Fitting a nanobody to a greasy patch with an acidic rim

This site on a carrier domain-containing protein from Actinomycetes poses two chemical problems at once. It exposes leucine, valine and phenylalanine side chains that prefer to be out of water, right beside aspartates and glutamates that are costly to bury without a polar partner. A binder has to accommodate both. All structures and binding outcomes here are computed predictions, not laboratory measurements.

The target sequence: MSSDVTHTPVGAVTGGIAGEVTLADVLDVVGTILGIEDRVGTFDAATPLFGTLPELDSLAVLELLTALEDRFGITVEDDEVTGGLLETAGTLHEFVRARTR

The starting nanobody: EVQLVESGGGLVQPGGSLTLSCAASGFSISGYVMAWYRQAPGKKRELVAGIDDDGNTVYMDSVKGRFTISRDNAKNSVYLQMNSLRAEDTAVYYCATLLDDFGGNSNKLGKRLWGQGTLVTVSS

Modelled complex:
């Protein structure tokens, strides 16, 4: 949503306010992959994921990482998988956001 | 020491079939999720199929109905049956798993372990 009356964004390459990945954007993917779309609306940045959320098992991790890469145009490296990116909804959000600018 | 070794790649015509095999050594695949990935020239590596120890599977949309992942824990092996092959299936195929890190670390997700890959070329 823009307060600018011009209706013409400067374009995707400017990296302005439009298109910044939100926590809700990331949780939409999580909800879809895990089949918990009705529950992710209650999640916040502190919500634990891997190790706490029973739907997020090792197979789901593989599927989720692929879905995030496809949805947001990012690449998750092997050593980044072990770096705690799936610890909470917040850590996952910041990981994705940092790589989508 | 710990290895995944793929085999079964080759040249095949469109519409053909291949079976890929992945033999693990140095660890038992029991209890681990196993997966096949592929990387076509100029593209990023992508998940093709995955299978957990209970036999639950996932597939990428473009291979559903054509590819079947399976595992044989007694032979410490994972397979990918590829039918109705298309030119876009041309890629190096990699076997993969997640190794768990249980050394008291709250982050239990291990590194992905990869094989060296086997080339599948689908060409008329």
């Amino acid at each position: 949503m823009s307060s600018d009356v011009t209706h013409t964004p400067v374009g995707a390459v400017t990296g302005g306010i439009a298109g910044e990945v939100t926590l809700a954007d990331v949780l939409d993917v999580v909800g879809t992959i895990l089949g918990i779309e009705d529950r992710v609306g209650t999640f916040d940045a502190a919500t634990p994921l891997f190790g706490t959320l029973p739907e997020l098992d090792s197979l789901a991790v593989l599927e989720l990482l692929t879905a995030l890469e496809d949805r947001f145009g990012i690449t998750v490296e092997d050593d980044e998988v072990t770096g705690g990116l799936l610890e909470t909804a917040g850590t996952l959000h910041e990981f994705v956001r940092a790589r989508t600018r | 020491e710990v290895q995944l070794v793929e085999s079964g790649g080759g040249l095949v015509q469109p519409g053909g079939s291949l079976t890929l095999s992945c033999a693990a050594s140095g660890f038992s695949i029991s209890g681990y999720v196993m997966a096949w990935y592929r990387q076509a020239p100029g593209k990023k590596r992508e998940l093709v199929a995955g299978i957990d120890d209970d036999g639950n599977t996932v597939y990428m949309d473009s291979v559903k109905g054509r590819f079947t992942i399976s595992r044989d824990n007694a032979k410490n092996s994972v397979y990918l049956q590829m039918n109705s092959l298309r030119a876009e299936d041309t890629a190096v195929y990699y076997c993969a798993t997640l190794l768990d890190d249980f050394g008291g670390n709250s982050n239990k997700l291990g590194k992905r372990l990869w094989g060296q890959g086997t080339l599948v070329t689908v060409s008329s």

Residues are numbered sequentially along each chain, not by an antibody scheme. At the start, the nanobody's first two binding loops, CDR1 and CDR2, lie around the target's Leu59, while CDR3 reaches the target's Phe50, Asp78 and Val81. The binder's framework also takes part, through Lys44, Leu47 and Trp114.

What happens on changing threonine 57 to glycine, leucine 109 to phenylalanine and arginine 112 to aspartate? The CDR2 threonine grazes target Leu59. In CDR3, the leucine rests on target Phe50 and Val81, and the arginine forms a salt bridge with target Asp78 and a hydrogen bond to the Val76 backbone. Computed binding goes down sharply, and no reliable pose emerges. Repulsion from target Asp78 is plausible, though no single substitution can be blamed.

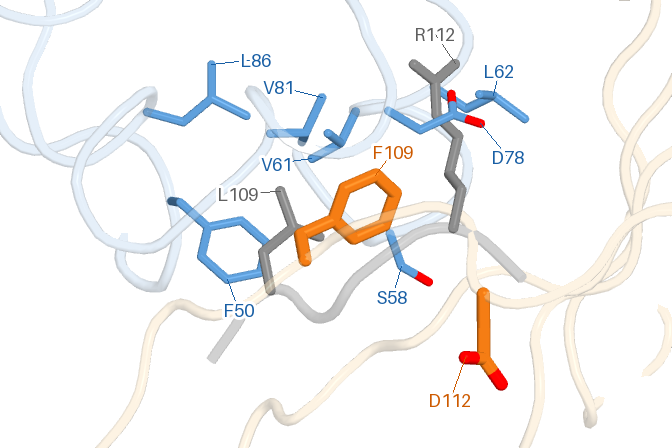
Leucine 109 to phenylalanine and arginine 112 to aspartate near target Phe50, Asp78 and Val81, with old side chains gray, new ones orange and the target blue. These views use one predicted model apiece and draw its polar contacts as dashes; the discussion ignores those that don't recur across predictions.

What about glycine 103 to phenylalanine, serine 106 to proline and arginine 112 to leucine, all in CDR3? Only the arginine has steady target contacts. Predicted binding stays about level. The leucine lies against target Asp78 and Val81 and makes a backbone hydrogen bond with the former, the proline brushes target Phe50, and the phenylalanine finds no partner. The salt bridge seems replaceable.

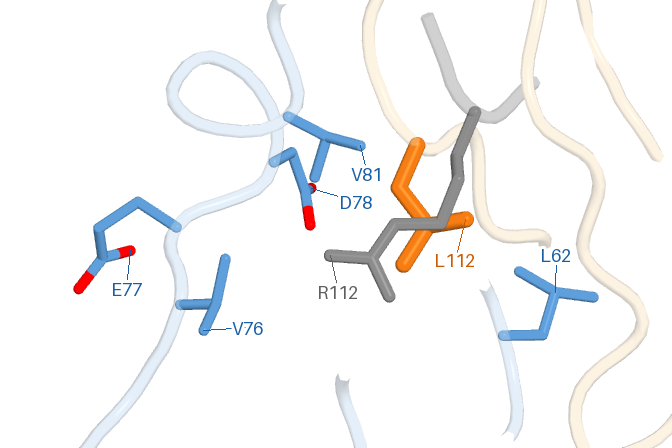
Arginine 112 to leucine beside target Asp78 and Val81.

Does changing asparagine 56 to phenylalanine and serine 106 to asparagine matter? The first position, in CDR2, skims target Leu59, and the second has no lasting contact. The modelled interface is essentially as good as before. The ring settles on target Leu59, apparently to little benefit, and position 106 stays free.

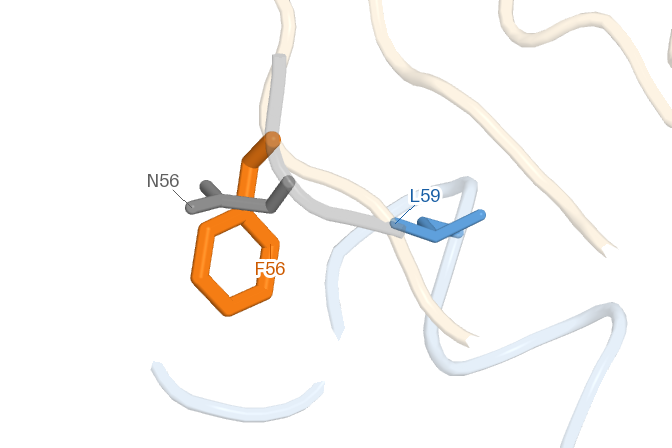
Asparagine 56 to phenylalanine beside target Leu59.

How does arginine 112 to phenylalanine fare alone, giving up the polar bonds to target Asp78 and Val76? It is predicted to bind better and becomes the best design so far. The ring sits against target Leu62, Asp78 and Val81, although binder Leu47 leaves target Thr66. Covering this largely nonpolar surface is probably worth more than the charge pair.

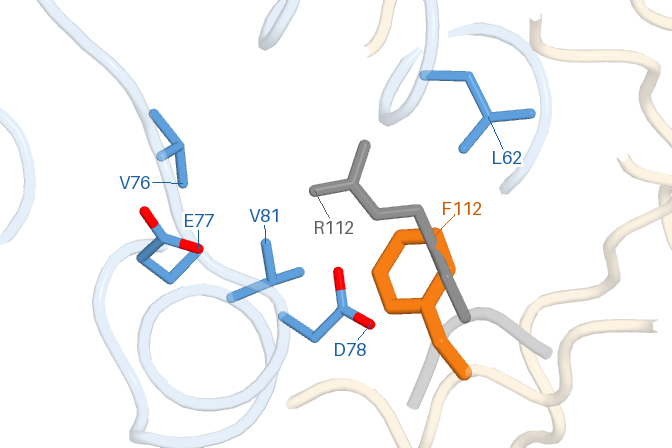
Arginine 112 to phenylalanine among target Leu62, Asp78 and Val81.

With binder Phe112 carried forward, what do valine 33 to proline and asparagine 107 to histidine do? The CDR1 valine meets target Ser58, Leu59 and Leu62, and the CDR3 asparagine grazes target Phe50, Gly51 and Thr52. Computed binding hardly moves. Proline keeps target Ser58 and Leu62 but loses Leu59, and histidine brushes target Glu87. Shifted contacts at binder Leu47 and Leu98 may compensate.

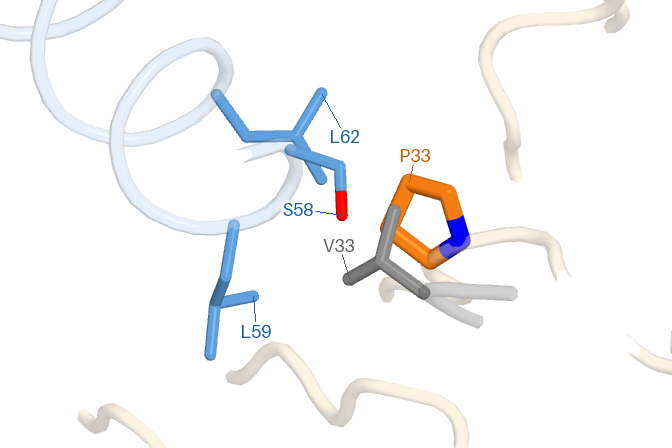
Valine 33 to proline beside target Ser58, Leu59 and Leu62.

What comes of lysine 108 to glycine, at a CDR3 position in faint contact with target Phe50 and Glu87? The design is predicted to bind about equally well. Glycine still skims target Phe50, and the lysine's charge seems to contribute little.

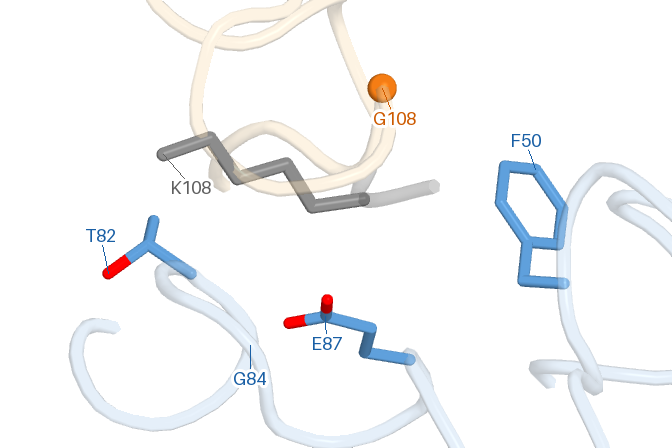
Lysine 108 to glycine near target Phe50 and Glu87.

And aspartate 100 to alanine, which removes a CDR3 charge with no steady partner on the target? Computed binding is much the same. Alanine is equally unengaged, which likely explains the result, though binder Leu47 regains target Thr66.

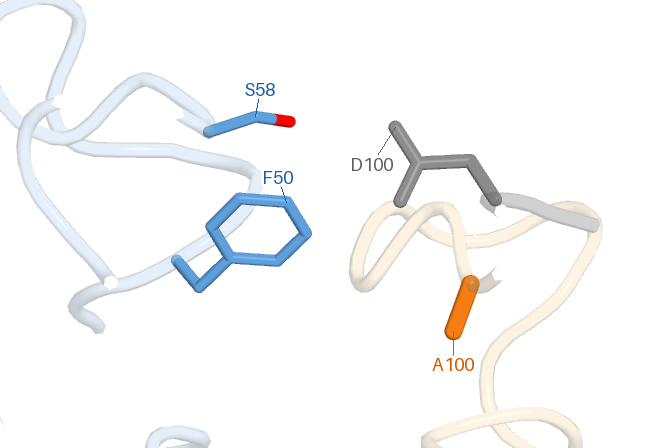
Aspartate 100 to alanine, with target Phe50 and Ser58.

What does asparagine 107 to serine do, where the binder just reaches the target loop around Phe50? There is no appreciable change in predicted binding. Serine makes no steady contact, suggesting that those light touches are dispensable.

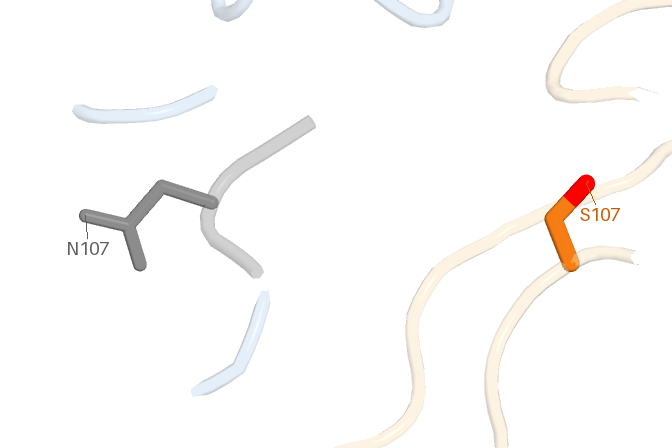
Asparagine 107 to serine, with the old binder laid onto the new pose and no target residue close enough to draw.

What if asparagine 107 to glycine is paired with phenylalanine 112 to arginine? The asparagine grazes that same loop, and the ring covers target Leu62, Asp78 and Val81. The modelled interface deteriorates. Glycine still brushes the loop, while arginine recovers its polar bonds but leaves target Leu62 and Val81. Given the earlier single substitution, losing the ring is the likely cause.

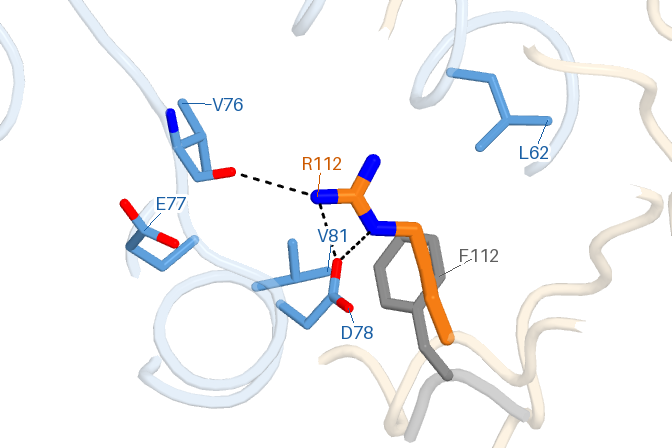
Phenylalanine 112 to arginine near target Leu62, Val76, Asp78 and Val81.

How does the design respond to glycine 50 to arginine, at a CDR2 position lightly touching target Leu59? It is predicted to bind far worse, with no dependable pose. Glycine has only a hydrogen for a side chain, and there is probably no room for a long one against the target helix.

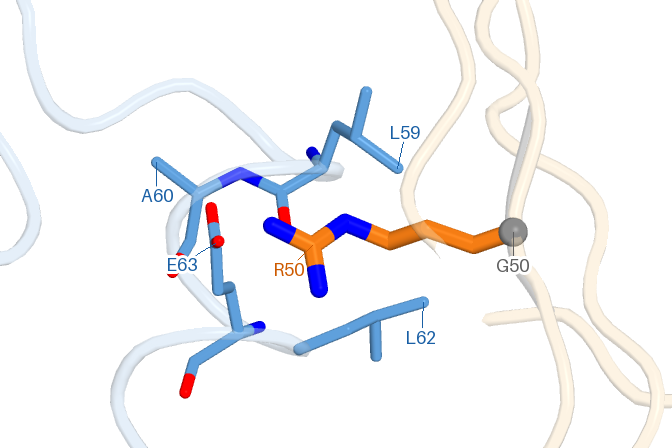
Glycine 50 to arginine laid onto the earlier pose, near target Leu59, Leu62 and Glu63.

What follows from asparagine 107 to tryptophan with phenylalanine 112 to histidine? These replace a light touch near target Phe50 and the cover over target Leu62, Asp78 and Val81. Computed binding goes down steeply. The pose shifts: tryptophan lands on target Phe50, Val61 and Val81, histidine keeps only Asp78, and binder Leu109 and Val33 lose contacts. Tryptophan may crowd out the leucine, or histidine may be too polar, or both.

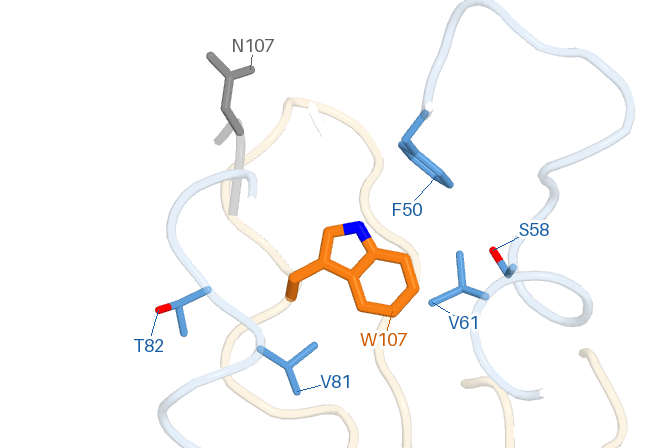
Asparagine 107 to tryptophan near target Phe50, Val61 and Val81, with the old binder laid onto the new pose.

Does glycine 110 to tyrosine make a difference, where CDR3 skims target Thr82? Predicted binding holds steady. Tyrosine leans on target Phe50 and binder Leu47 and Leu98 gain contacts, but binder Leu109 loses target Val61, so the changes may cancel.

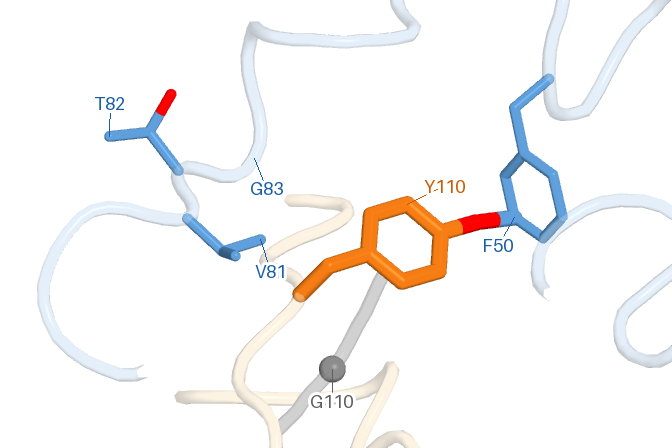
Glycine 110 to tyrosine near target Phe50 and Thr82.

What of asparagine 56 to leucine, aspartate 100 to threonine and leucine 109 to arginine? The asparagine grazes target Leu59, the aspartate is free, and the leucine nestles among target Phe50, Val61, Val81 and Leu86. This design is predicted to bind worse. Arginine trades that cluster for target Thr82, the new leucine meets target Leu59, and threonine stays free. Losing the cluster to a charged side chain is the likeliest cost, although it is not tested alone.

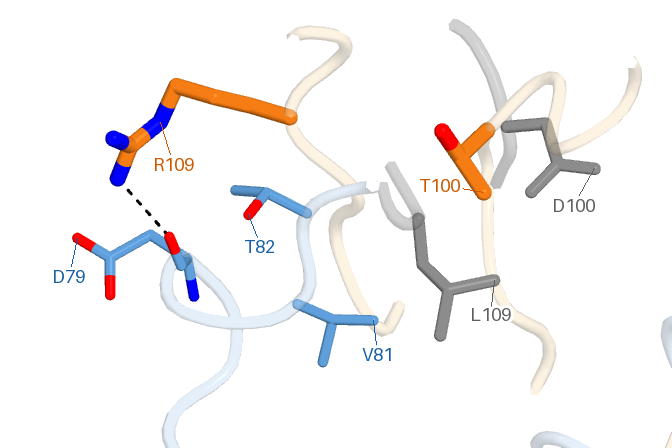
Leucine 109 to arginine and aspartate 100 to threonine, with target Val81 and Thr82 and the old binder laid onto the new pose.

How do asparagine 56 to arginine and valine 58 to alanine play out in CDR2? The asparagine brushes target Leu59, and the valine rests on target Leu59 and Glu63. The modelled interface improves, making this the best design so far. Arginine lies along target Leu59 and forms a salt bridge with Asp57, while alanine keeps the valine's partners. The charge pair is an appealing explanation, but the smaller neighbor may also help.

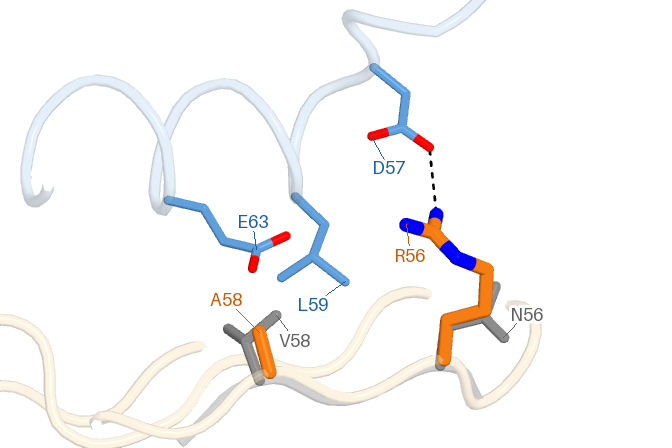
Valine 58 to alanine and asparagine 56 to arginine beside target Asp57, Leu59 and Glu63.

Building on that, what do aspartate 52 to asparagine, aspartate 54 to glycine and asparagine 107 to aspartate bring? In CDR2, binder Asp52 touches target Leu59 near the like charge of target Asp57, and binder Asp54 has no steady contact. The asparagine skims target Phe50 and Gly51. Computed binding goes up, and all three are kept. Binder Asn52 hydrogen-bonds to target Asp57, while positions 54 and 107 make little or no contact. Binder Arg56 and Lys44 gain salt bridges to target Glu63 and Asp70, respectively, though the lysine loses a hydrogen bond. Relieved repulsion probably helps, but the credit belongs to the group.

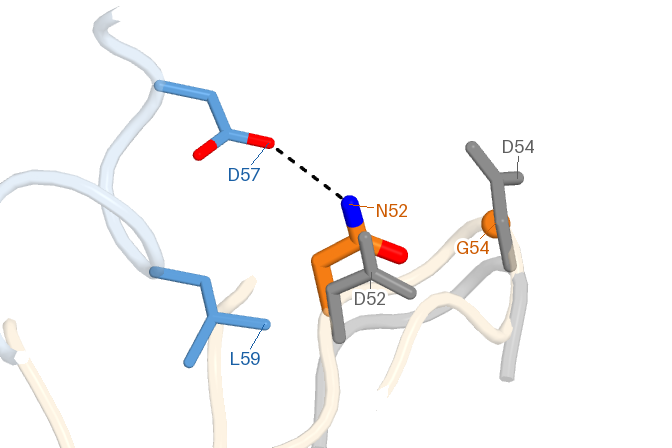
Aspartate 52 to asparagine and aspartate 54 to glycine, with target Asp57 and Leu59.

What is the effect of threonine 57 to glycine with leucine 109 to isoleucine? The threonine grazes target Leu59, and the leucine now contacts target Phe50, Val61, Val81 and Thr82. Predicted binding is about unchanged. Glycine keeps the light touch, and isoleucine meets target Phe50, Val81 and Leu86, apparently serving as an equivalent greasy filler.

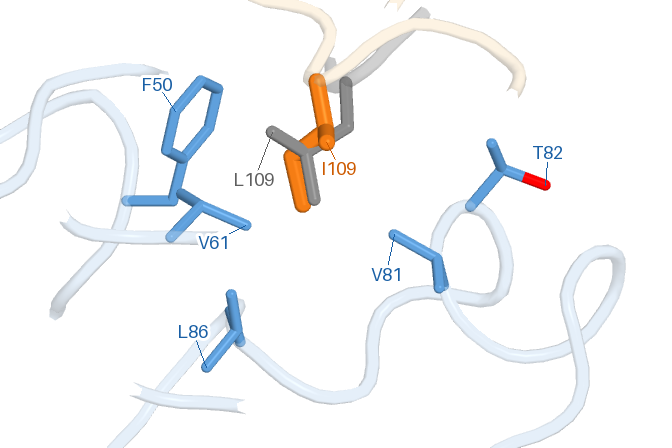
Leucine 109 to isoleucine among target Phe50, Val81 and Leu86.

What happens with arginine 56 to asparagine and phenylalanine 112 to arginine? The old arginine pairs with target Asp57 and Glu63, and the ring covers target Leu62, Asp78 and Val81. Computed binding goes down. Asparagine merely brushes target Leu59. The new arginine keeps the ring's partners and adds polar bonds, including salt bridges to target Glu69 and Asp78. These seem not to repay the lost CDR2 bridges and aromatic ring.

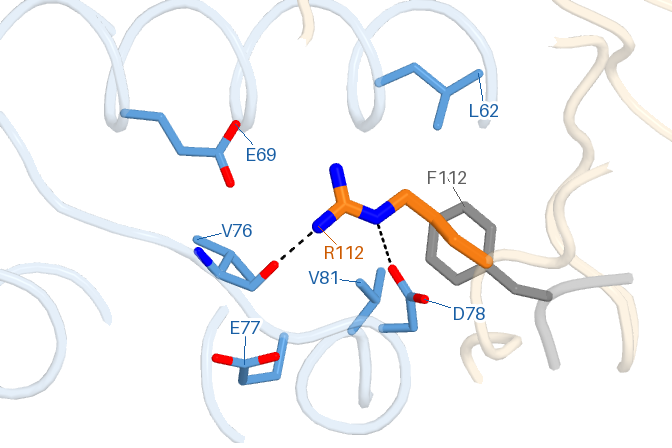
Phenylalanine 112 to arginine among target Leu62, Glu69, Asp78 and Val81.

And glycine 50 to phenylalanine, leucine 98 to histidine and glycine 110 to tryptophan? The glycines skim target Leu59 and Thr82, respectively, and the CDR3 leucine rests on target Leu62. The modelled interface deteriorates severely, leaving no trustworthy pose to read contacts from. Crowding at position 50 would fit the earlier arginine result, though either other substitution could contribute.

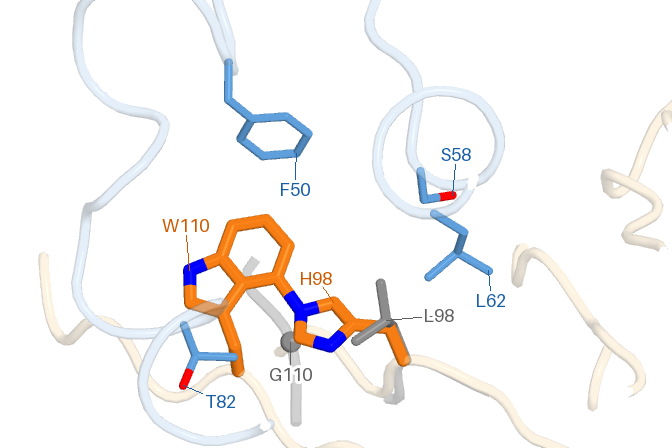
Glycine 110 to tryptophan and leucine 98 to histidine laid onto the earlier pose, near target Phe50, Leu62 and Thr82.

The best design overall carries Asn52, Gly54, Arg56, Ala58, Asp107 and Phe112. It is predicted to bind far better than the starting nanobody, with a confidently modelled interface.

Its sequence: EVQLVESGGGLVQPGGSLTLSCAASGFSISGYVMAWYRQAPGKKRELVAGINDGGRTAYMDSVKGRFTISRDNAKNSVYLQMNSLRAEDTAVYYCATLLDDFGGNSDKLGKFLWGQGTLVTVSS

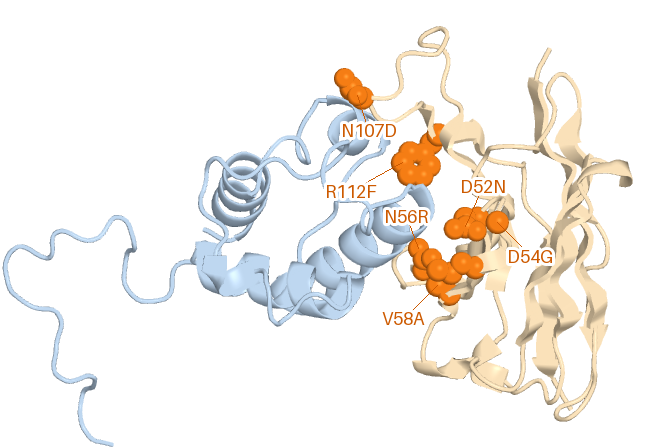
The whole final complex, with the target pale blue, the binder pale orange and side chains that differ from the start as orange spheres.

The predictions favor nonpolar cover for this target's greasy center. The clearest case is binder Phe112 over target Leu62 and Val81, joined by leucine or isoleucine at 109 against target Phe50 and Val81. Binder Val33, Leu47 and Leu98 complete the cover around target Leu62.

At the acidic rim, they favor positive or neutral polar partners: binder Arg56 for target Asp57 and Glu63, with a small Ala58 nearby, and binder Asn52 for target Asp57, though these arrive in groups of substitutions. In the framework, Lys44 pairs with target Glu69 and Asp70, and Trp114 hydrogen-bonds to target Asp78.

They argue against bulk at binder position 50 and, less directly, against a charge at 109 or an acid facing the target's aspartates. Added contacts at the fringe, such as tyrosine at binder position 110, bring little predicted gain, and a salt bridge at 112 is not worth giving up the phenylalanine.